# Side-chain changes in a minibinder against a bacterial protein

A glycine, a residue with no side chain, sat in a loop near two lysines at the site studied here. The target was a bacterial dihydrodipicolinate reductase N-terminal domain-containing protein, and the design an 85-residue minibinder.

Target: MSYRVIQWATGAMGKTCLRAVIDHPDLELAGLYVYNPAKVGRDAGDIARRPATGVIATNEIEAILQLEADVVLHTAQLDAPYCRHNADICRLLASGKNVISINGHSYPQFWGQEYLRAFEEACREGGSSLLGGGLNPGFITDKIATIATSICLDIEHIEVTETIDCRIMQNPDYVFDMLGFGKPGDGLDPNDPTWGPAELMNGMYSEVVAHLARRLGYALQRVETDHVMYPASAAIDTSAGRIDKGGVSHTNWRWHAIVDGSRRITQSIHWIMEKAHLNDPDYTTWEVRVRGLPCIDFKIDLGLTDDHAYRTMPEQYGVAGSLVNAIPGLVEAPPGIREVPLGDLFRAPSSAAS

Starting binder: MTREELLKFIEEKKKEYAKAIEEAKADPDKTKKETWKLVFNGKGIIFIAEKFEKIAKTDPDVDIDELFRNLDEDLENAIDDYEGM

Modelled complex:
């Protein structure tokens, strides 16, 4: 059985997804949407550095809407405000195409009932389904953290942690100007919601913790943040340049789902230039820690074998895999916002439930 | 392609995006956010070009055709992310 797939956007992540669709024997590329006018009119194979496909890139959503296809892989870049892509996603859903987004949207009612109604109405109109895919959000929270709860008699706290080694980033403008590394400790506040990175991160990851709380049946009171920056313990030489002692060397982004007045679920994301401020210097890319009965510690790294010359990061392959593998289940799902089917999970006791 | 041809291509790309950055800064019709995005992405493209230039100048054994293919892909990816905003 062949699934007809439309690729939406061809940045680095989207191009990896496009290659996965072209290379997969059970998938058929049915359309390609691009934002860059220079790509319009090019064959998808040319864009993906693959043989010709006969599918021509367009920047006209109306042309995409008229295509017959089973699913759109929506890989547009995360933007602000977080709802920036909602209108296009709704139009795709209403046209009868299922949509997998790499930017969450698994719990739109967190934003307000109007967002939920818009997606549900689009899904009803098209007989279609929406899934939030990818790694984080997606894999690490919607699957790994969620399924870990299936063995718990009690849960006091779930922490999902991602650690990103920024020492290997080479662009000094990105590292020092955008991400804020090297700035004096009183020169940048990660809790300022108007700081560009904070606006982007808060938009998506607030939904992530809210969604997990909802999925476990907790009565979510609110999402709180307490982002922290740490100073360099000594001068650090990085690929992008030198950070003086006392300059920002580590940002810990934290979002908390509050249940019964306490932090029940935390998403932490560490951007690090040194290990000095980590609780465990032998970190992995992701960790899921459950404090409960029993306690769980689930550590995950991604890698590539060293017997090939890879130019694509393991995370990009992981995102493409998560989207491609979700296609059959999404096509068969009832219309609406799809929850990843994980079976028996922890259920919040009635004292903590909504 | 020769090493000299590759270095010329890189120099032309650096000049092209340096000009684009200055035009973005000078354009009164652009918002601060639009200007920031153009300057940030343009600097990223120049950074990629300089990285490959260093390899081309310092590694006498590098496969020039392969280096160009990798450069061309990395530049295209950076340009594409720019347009996705």
């Amino acid at each position: 059985m062949s699934y007809r797939v439309i690729q939406w956007a061809t940045g680095a992540m989207g191009k990896t997804c496009l290659r996965a669709v072209i290379d997969h024997p059970d998938l058929e590329l049915a359309g390609l949407y691009v934002y860059n006018p220079a790509k319009v009119g090019r064959d998808a194979g040319d864009i993906a550095r693959r043989p010709a496909t006969g599918v021509i890139a367009t920047n006209e959503i109306e042309a995409i809407l008229q295509l017959e296809a089973d699913v759109v892989l929506h890989t547009a870049q995360l933007d602000a405000p977080y709802c920036r892509h909602n209108a296009d996603i709704c139009r795709l859903l209403a046209s009868g195409k299922n949509v997998i987004s790499i930017n969450g949207h698994s719990y739109p009612q967190f934003w307000g009932q109007e967002y939920l109604r818009a997606f549900e109405e689009a899904c009803r109109e098209g007989g279609s389904s929406l899934l939030g895919g990818g790694l984080n959000p997606g894999f690490i929270t919607d699957k790994i953290a969620t399924i870990a709860t299936s063995i718990c008699l009690d849960i006091e706290h779930i922490e999902v942690t991602e650690t990103i080694d920024c020492r290997i980033m080479q662009n000094p403008d990105y590292v020092f100007d955008m991400l804020g590394f090297g700035k004096p400790g009183d020169g940048l506040d990660p809790n300022d919601p108007t700081w560009g990175p904070a606006e982007l991160m808060n938009g998506m990851y607030s939904e992530v913790v809210a969604h997990l709380a909802r999925r476990l049946g907790y009565a979510l009171q609110r999402v709180e943040t307490d982002h922290v920056m740490y100073p360099a313990s000594a001068a650090i030489d990085t690929s992008a340049g030198r950070i003086d002692k006392g300059g920002v060397s580590h940002t810990n982004w934290r979002w908390h789902a509050i249940v019964d007045g306490s932090r029940r679920i935390t998403q932490s994301i560490h951007w690090i230039m040194e290990k000095a401020h980590l609780n465990d210097p032998d970190y992995t890319t992701w960790e899921v820690r459950v404090r409960g009965l029993p306690c769980i510690d689930f550590k995950i790294d991604l890698g590539l074998t060293d017997d090939h010359a890879y130019r694509t990061m393991p995370e990009q392959y992981g995102v493409a895999g998560s989207l491609v593998n979700a296609i059959p289940g999404l096509v068969e799902a009832p219309p609406g916002i799809r929850e990843v089917p994980l079976g028996d999970l922890f259920r919040a006791p009635s004292s903590a439930a909504s | 392609m020769t090493r000299e041809e590759l270095l010329k291509f890189i120099e032309e790309k650096k000049k092209e995006y340096a000009k684009a950055i200055e035009e973005a800064k000078a354009d009164p019709d652009k918002t601060k956010k639009e200007t920031w995005k153009l300057v940030f992405n343009g600097k990223g493209i120049i950074f990629i070009a300089e990285k490959f230039e260093k390899i081309a100048k310092t590694d006498p054994d590098v496969d020039i055709d392969e280096l160009f293919r990798n450069l061309d892909e990395d530049l295209e990816n950076a340009i594409d992310d720019y347009e996705g905003m």

All structures and binding outcomes were computed, and none was checked by experiment.

Initially, aromatic residues on the binder's second helix lay against the target's stretch from Gln170 to Met178. The acidic third helix faced target Gly11, Lys15, Arg19, Lys39, Arg49 and Arg311. Each binder mutant was built from and compared with the current lead, the best design so far.

## Arginine in place of Phe47

With arginine in place of Phe47, the binder came out far behind the starting design in the prediction. The phenyl ring had rested on target Gln170, Asn171 and Pro172, whereas the mutant could not be placed reliably. A flexible, charged chain probably replaced that flat surface poorly.

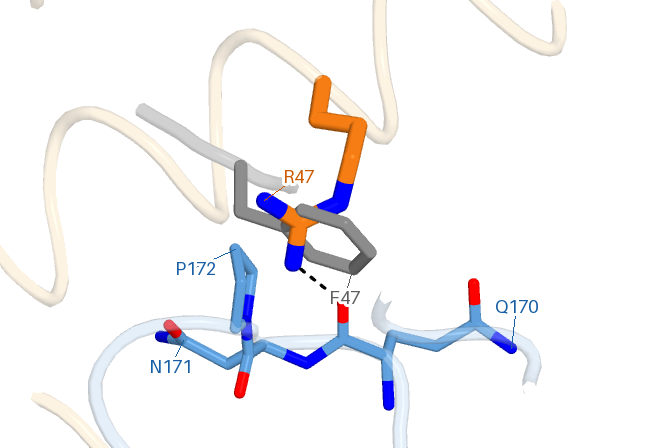
Arginine (orange) in place of Phe47 (gray), with target Gln170, Asn171 and Pro172 (blue). Dashes in these pictures mark polar contacts in a single prediction; the description keeps to bonds found in a majority of the models.

## Glutamate in place of Trp36 and Asn70

Glutamate in place of both Trp36 and Asn70 put the mutant far behind in the prediction. Trp36 had covered target Met178, and Asn70 had hydrogen-bonded to target Arg311. No dependable complex emerged. Lost nonpolar packing was a plausible cause, but neither change was tested alone.

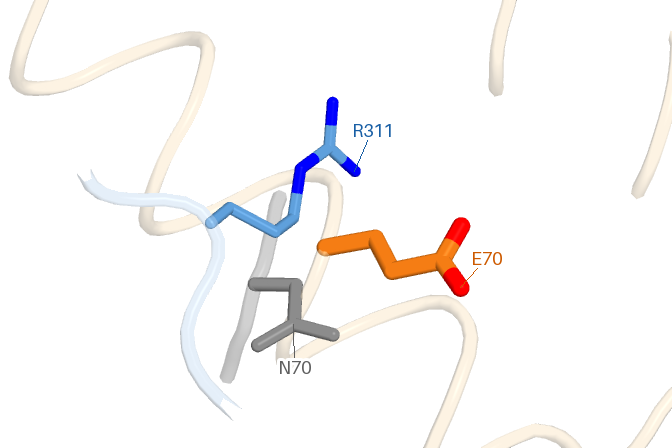
Glutamate in place of Asn70, with target Arg311.

## Tryptophan in place of Asp72, phenylalanine in place of Asp80

Tryptophan in place of Asp72 and phenylalanine in place of Asp80 fell far behind in the prediction. The aspartates had formed salt bridges with target Arg49 and Lys39, respectively. Bulky, uncharged rings could supply neither, perhaps explaining why no convincing binding arrangement appeared.

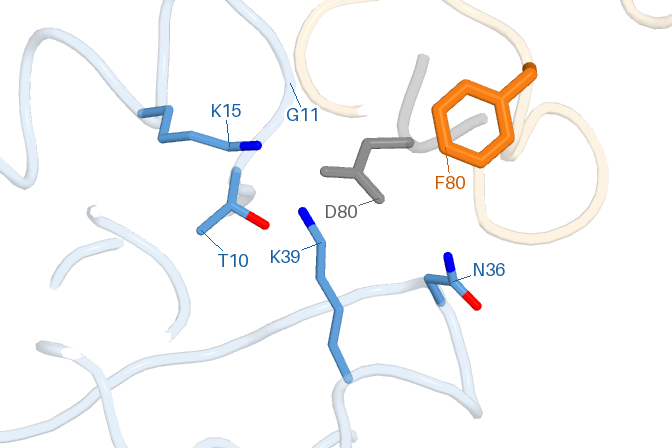
Phenylalanine in place of Asp80, overlaid on the earlier pose, with target Gly11, Lys15 and Lys39.

## Tyrosine in place of Glu83, serine in place of Gly84

The mutant with tyrosine in place of Glu83 and serine in place of Gly84 came out ahead in the prediction and became the current lead. Glu83 had leaned on target Asn36, and tyrosine also reached target Tyr35 and Pro37. Serine, like glycine, only grazed the target. Broader packing may have outweighed binder Asn70's lost backbone hydrogen bond to target Arg311, although the changes were not separated.

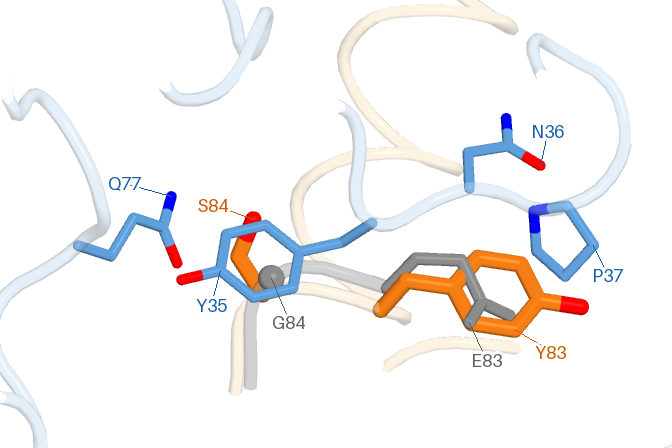
Tyrosine in place of Glu83 and serine in place of Gly84, with target Tyr35, Asn36, Pro37 and Gln77.

## Alanine in place of Asn41

Alanine in place of Asn41 moved the design far ahead in the prediction and was kept. Neither residue touched the target consistently, so direct contacts did not explain the gain. Elsewhere, binder Asn77 and Ile79 settled against target Gly11 and Asn36, and binder Asp80 hydrogen-bonded to target Thr10. Alanine favors helices and may have steadied the second helix, indirectly positioning the third.

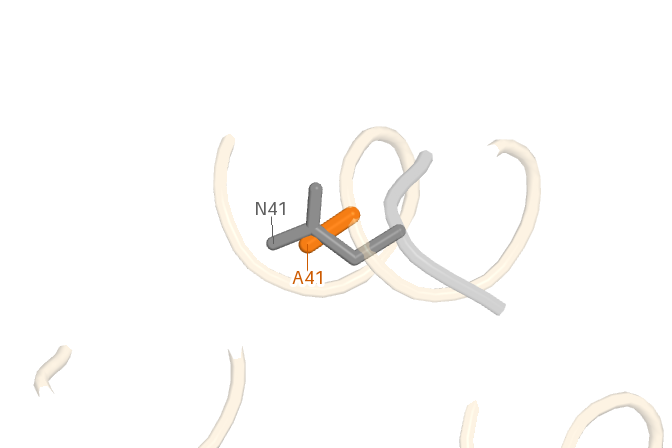
Alanine in place of Asn41, with no target residue near enough to draw.

## Tyrosine in place of Phe40, lysine in place of Ile79

The prediction put tyrosine in place of Phe40, paired with lysine in place of Ile79, far behind. The ring left target Asp173 and Met178 for Asp177, while lysine only brushed target Asn36, where isoleucine had packed. Binder Met85 also lost its backbone hydrogen bond to target Arg84. Added polarity at either position may have disturbed the fit.

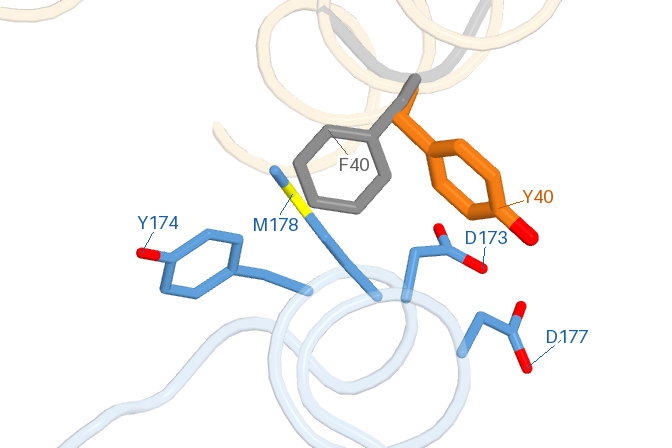
Tyrosine in place of Phe40, with target Asp173, Tyr174, Asp177 and Met178.

## Glutamate in place of Lys37, glutamine in place of Glu73

Glutamate in place of Lys37 with glutamine in place of Glu73 finished far behind in the prediction. Lys37's salt bridge with target Asp79 became a close approach of like charges, and neutral glutamine gave up Glu73's bridges to target Arg19 and Arg311. Either electrostatic loss could have contributed.

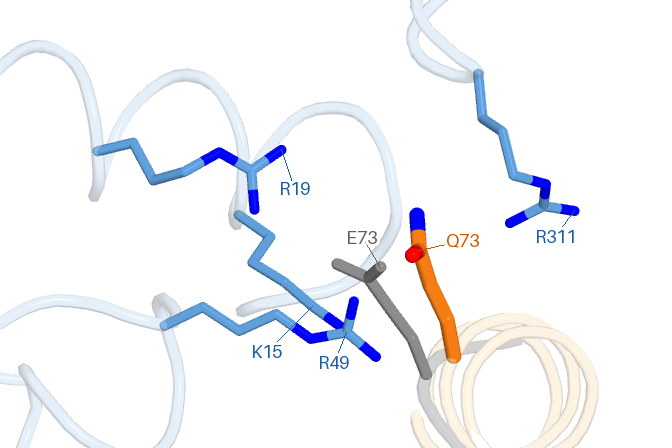
Glutamine in place of Glu73, with target Lys15, Arg19, Arg49 and Arg311.

## Methionine in place of Glu73

As a single change, methionine in place of Glu73 came out far behind in the prediction. It lay against target Arg311 but formed no salt bridges, and several contacts farther along the third helix disappeared. This basic patch appeared to need charge as well as packing.

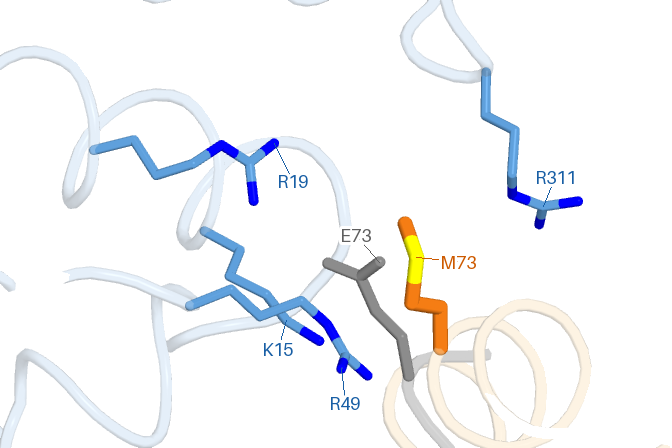
Methionine in place of Glu73, with target Lys15, Arg19, Arg49 and Arg311.

## Lysine in place of Glu73, aspartate in place of Met85

Lysine in place of Glu73 and aspartate in place of Met85 left the mutant far behind in the prediction, with its placement uncertain. Lysine presumably faced repulsion from target Arg19 and Arg311, glutamate's former partners. The terminal Met85 had made a backbone hydrogen bond to target Arg84, and its replacement's role remained unclear.

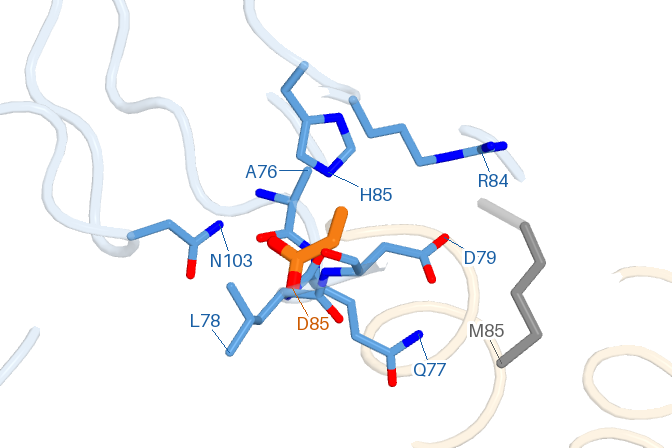
Aspartate in place of Met85, overlaid on the earlier pose, with target Gln77, Asp79 and Arg84.

## Glutamate in place of Asp80, glycine in place of Ser84

With glutamate in place of Asp80 and glycine in place of Ser84, the design dropped far behind in the prediction. Glutamate kept the salt bridge to target Lys39 but lost the hydrogen bonds to target Thr10 and Asn36, perhaps because it was too long. Glycine gave up serine's contacts with target Tyr35 and Arg84, which may also have mattered.

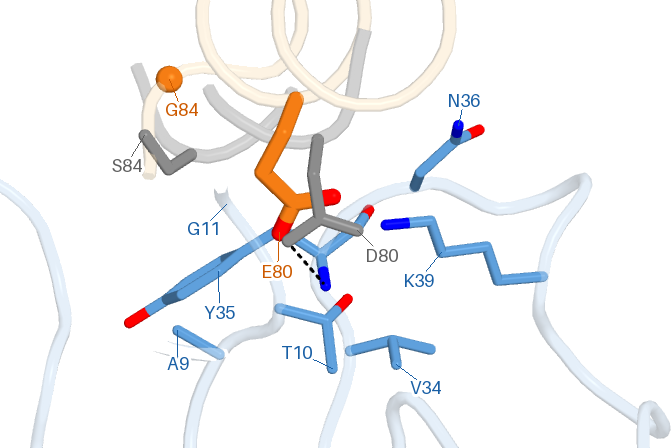
Glutamate in place of Asp80 and glycine in place of Ser84, with target Thr10, Tyr35, Asn36 and Lys39.

## Proline in place of Glu76, leucine in place of Met85

Proline in place of Glu76 and leucine in place of Met85 came out ahead in the prediction, and both were carried forward. Position 76 traded salt bridges to target Lys15 and Arg42, and contact with target Lys39, for a backbone hydrogen bond to target Asn36. Leucine retained the backbone bond to target Arg84. Binder Glu73 gained a salt bridge to target Lys15, and binder Asp80 a hydrogen bond to target Tyr35's backbone. Proline often bends helices and might have improved the fit, but it was not tested alone.

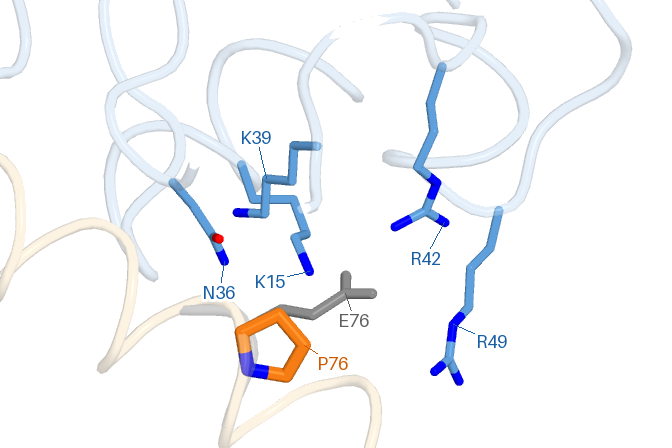
Proline in place of Glu76, with target Lys15, Asn36, Lys39 and Arg42.

## Histidine in place of Phe47

Histidine in place of Phe47 landed far behind the current lead in the prediction. Phenylalanine had covered target Gln170, Asn171 and Pro172, but this mutant gave no trustworthy complex. A smaller, more polar ring seemed insufficient there.

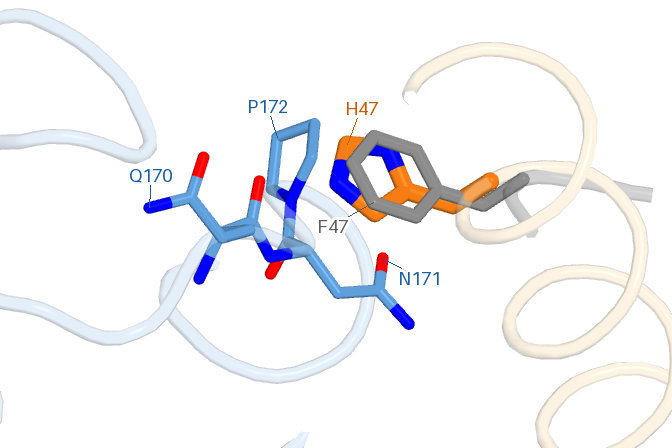
Histidine in place of Phe47, with target Gln170, Asn171 and Pro172.

## Leucine in place of Asp72, lysine in place of Asp80

The prediction placed the mutant with leucine in place of Asp72 and lysine in place of Asp80 far behind, without a settled pose. Asp72 had by then only skimmed target Arg49, whereas Asp80 hydrogen-bonded to the target backbone at Thr10, Gly11, Tyr35 and Asn36 and paired with target Lys39. Charge reversal plausibly broke this network, though leucine may have contributed.

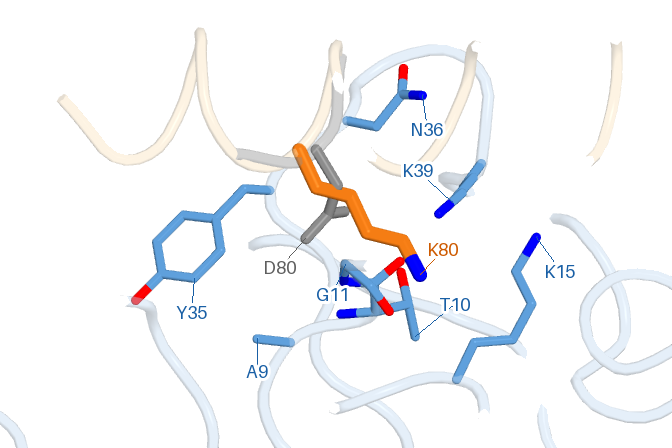
Lysine in place of Asp80, overlaid on the earlier pose, with target Thr10, Gly11, Tyr35, Asn36 and Lys39.

## Tyrosine in place of Phe47, glutamate in place of Asp80

Together, tyrosine in place of Phe47 and glutamate in place of Asp80 came out far behind in the prediction. The ring lost target Pro172. Glutamate kept most of aspartate's partners but lost the hydrogen bond to target Gly11, and binder Pro76 lost its bond to target Asn36. Either site may have had little room for a larger side chain.

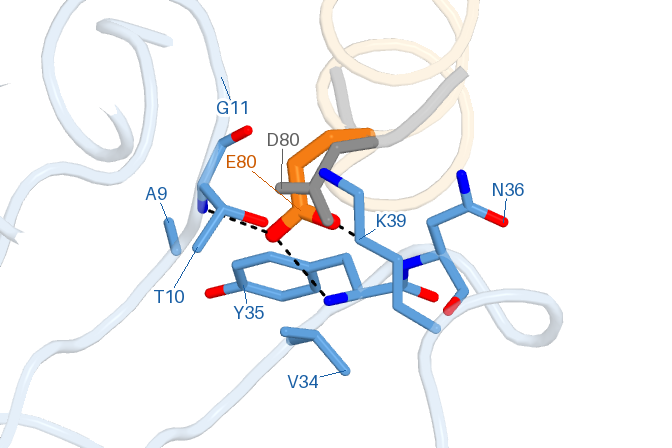
Glutamate in place of Asp80, with target Thr10, Gly11, Tyr35, Asn36 and Lys39.

## Aspartate in place of Glu73, leucine in place of Asp80

Aspartate in place of Glu73 with leucine in place of Asp80 ended far behind in the prediction and yielded no reliable structure of the complex. The shorter acid may have fallen short of target Lys15, Arg19 and Arg49, while leucine's side chain could not reproduce Asp80's polar bonds.

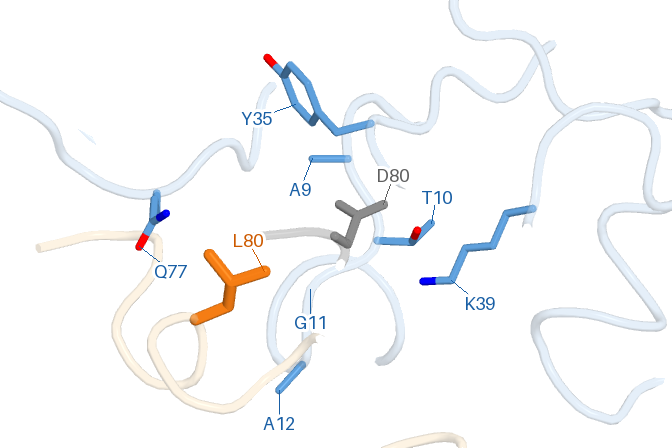
Leucine in place of Asp80, overlaid on the earlier pose, with target Thr10, Gly11, Tyr35 and Lys39.

## The final design and the target's preferences

The best design carried Ala41, Pro76, Tyr83, Ser84 and Leu85. It came out far ahead of the start in the prediction, with a confidently modelled interface.

Final binder: MTREELLKFIEEKKKEYAKAIEEAKADPDKTKKETWKLVFAGKGIIFIAEKFEKIAKTDPDVDIDELFRNLDEDLPNAIDDYYSL

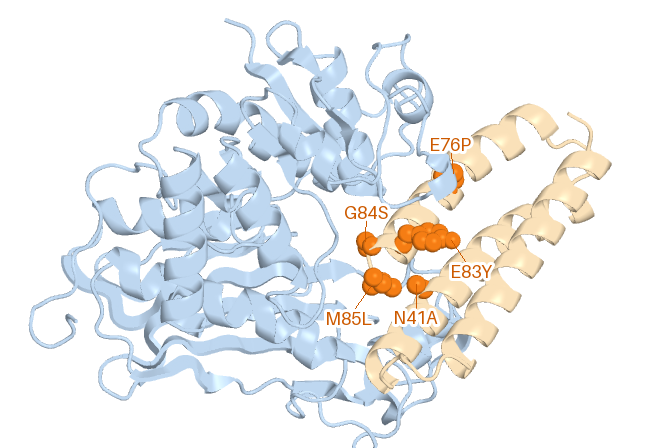
The final complex, with the target pale blue, the binder pale orange and changed side chains as orange spheres.

The predictions favored two acidic anchors on the binder's third helix: Asp80, short enough to nestle against the target loops around Thr10 and Asn36, and Glu73, reaching target Lys15, Arg19 and Arg49. On the second helix, they favored Phe47 against target Pro172. Paired changes gave weaker support for aromatic Trp36 and Phe40 over target Met178, positive Lys37 opposite target Asp79, and Tyr83 against target Tyr35 and Pro37.

Helix-forming alanine was favored at binder position 41 despite lacking steady target contact, while Pro76, Ser84 and Leu85 entered only through paired changes. The predictions argued against removing the negative charge at binder position 73, adding polarity at 47 and, though always tested alongside another change, replacing Asp80 even with glutamate.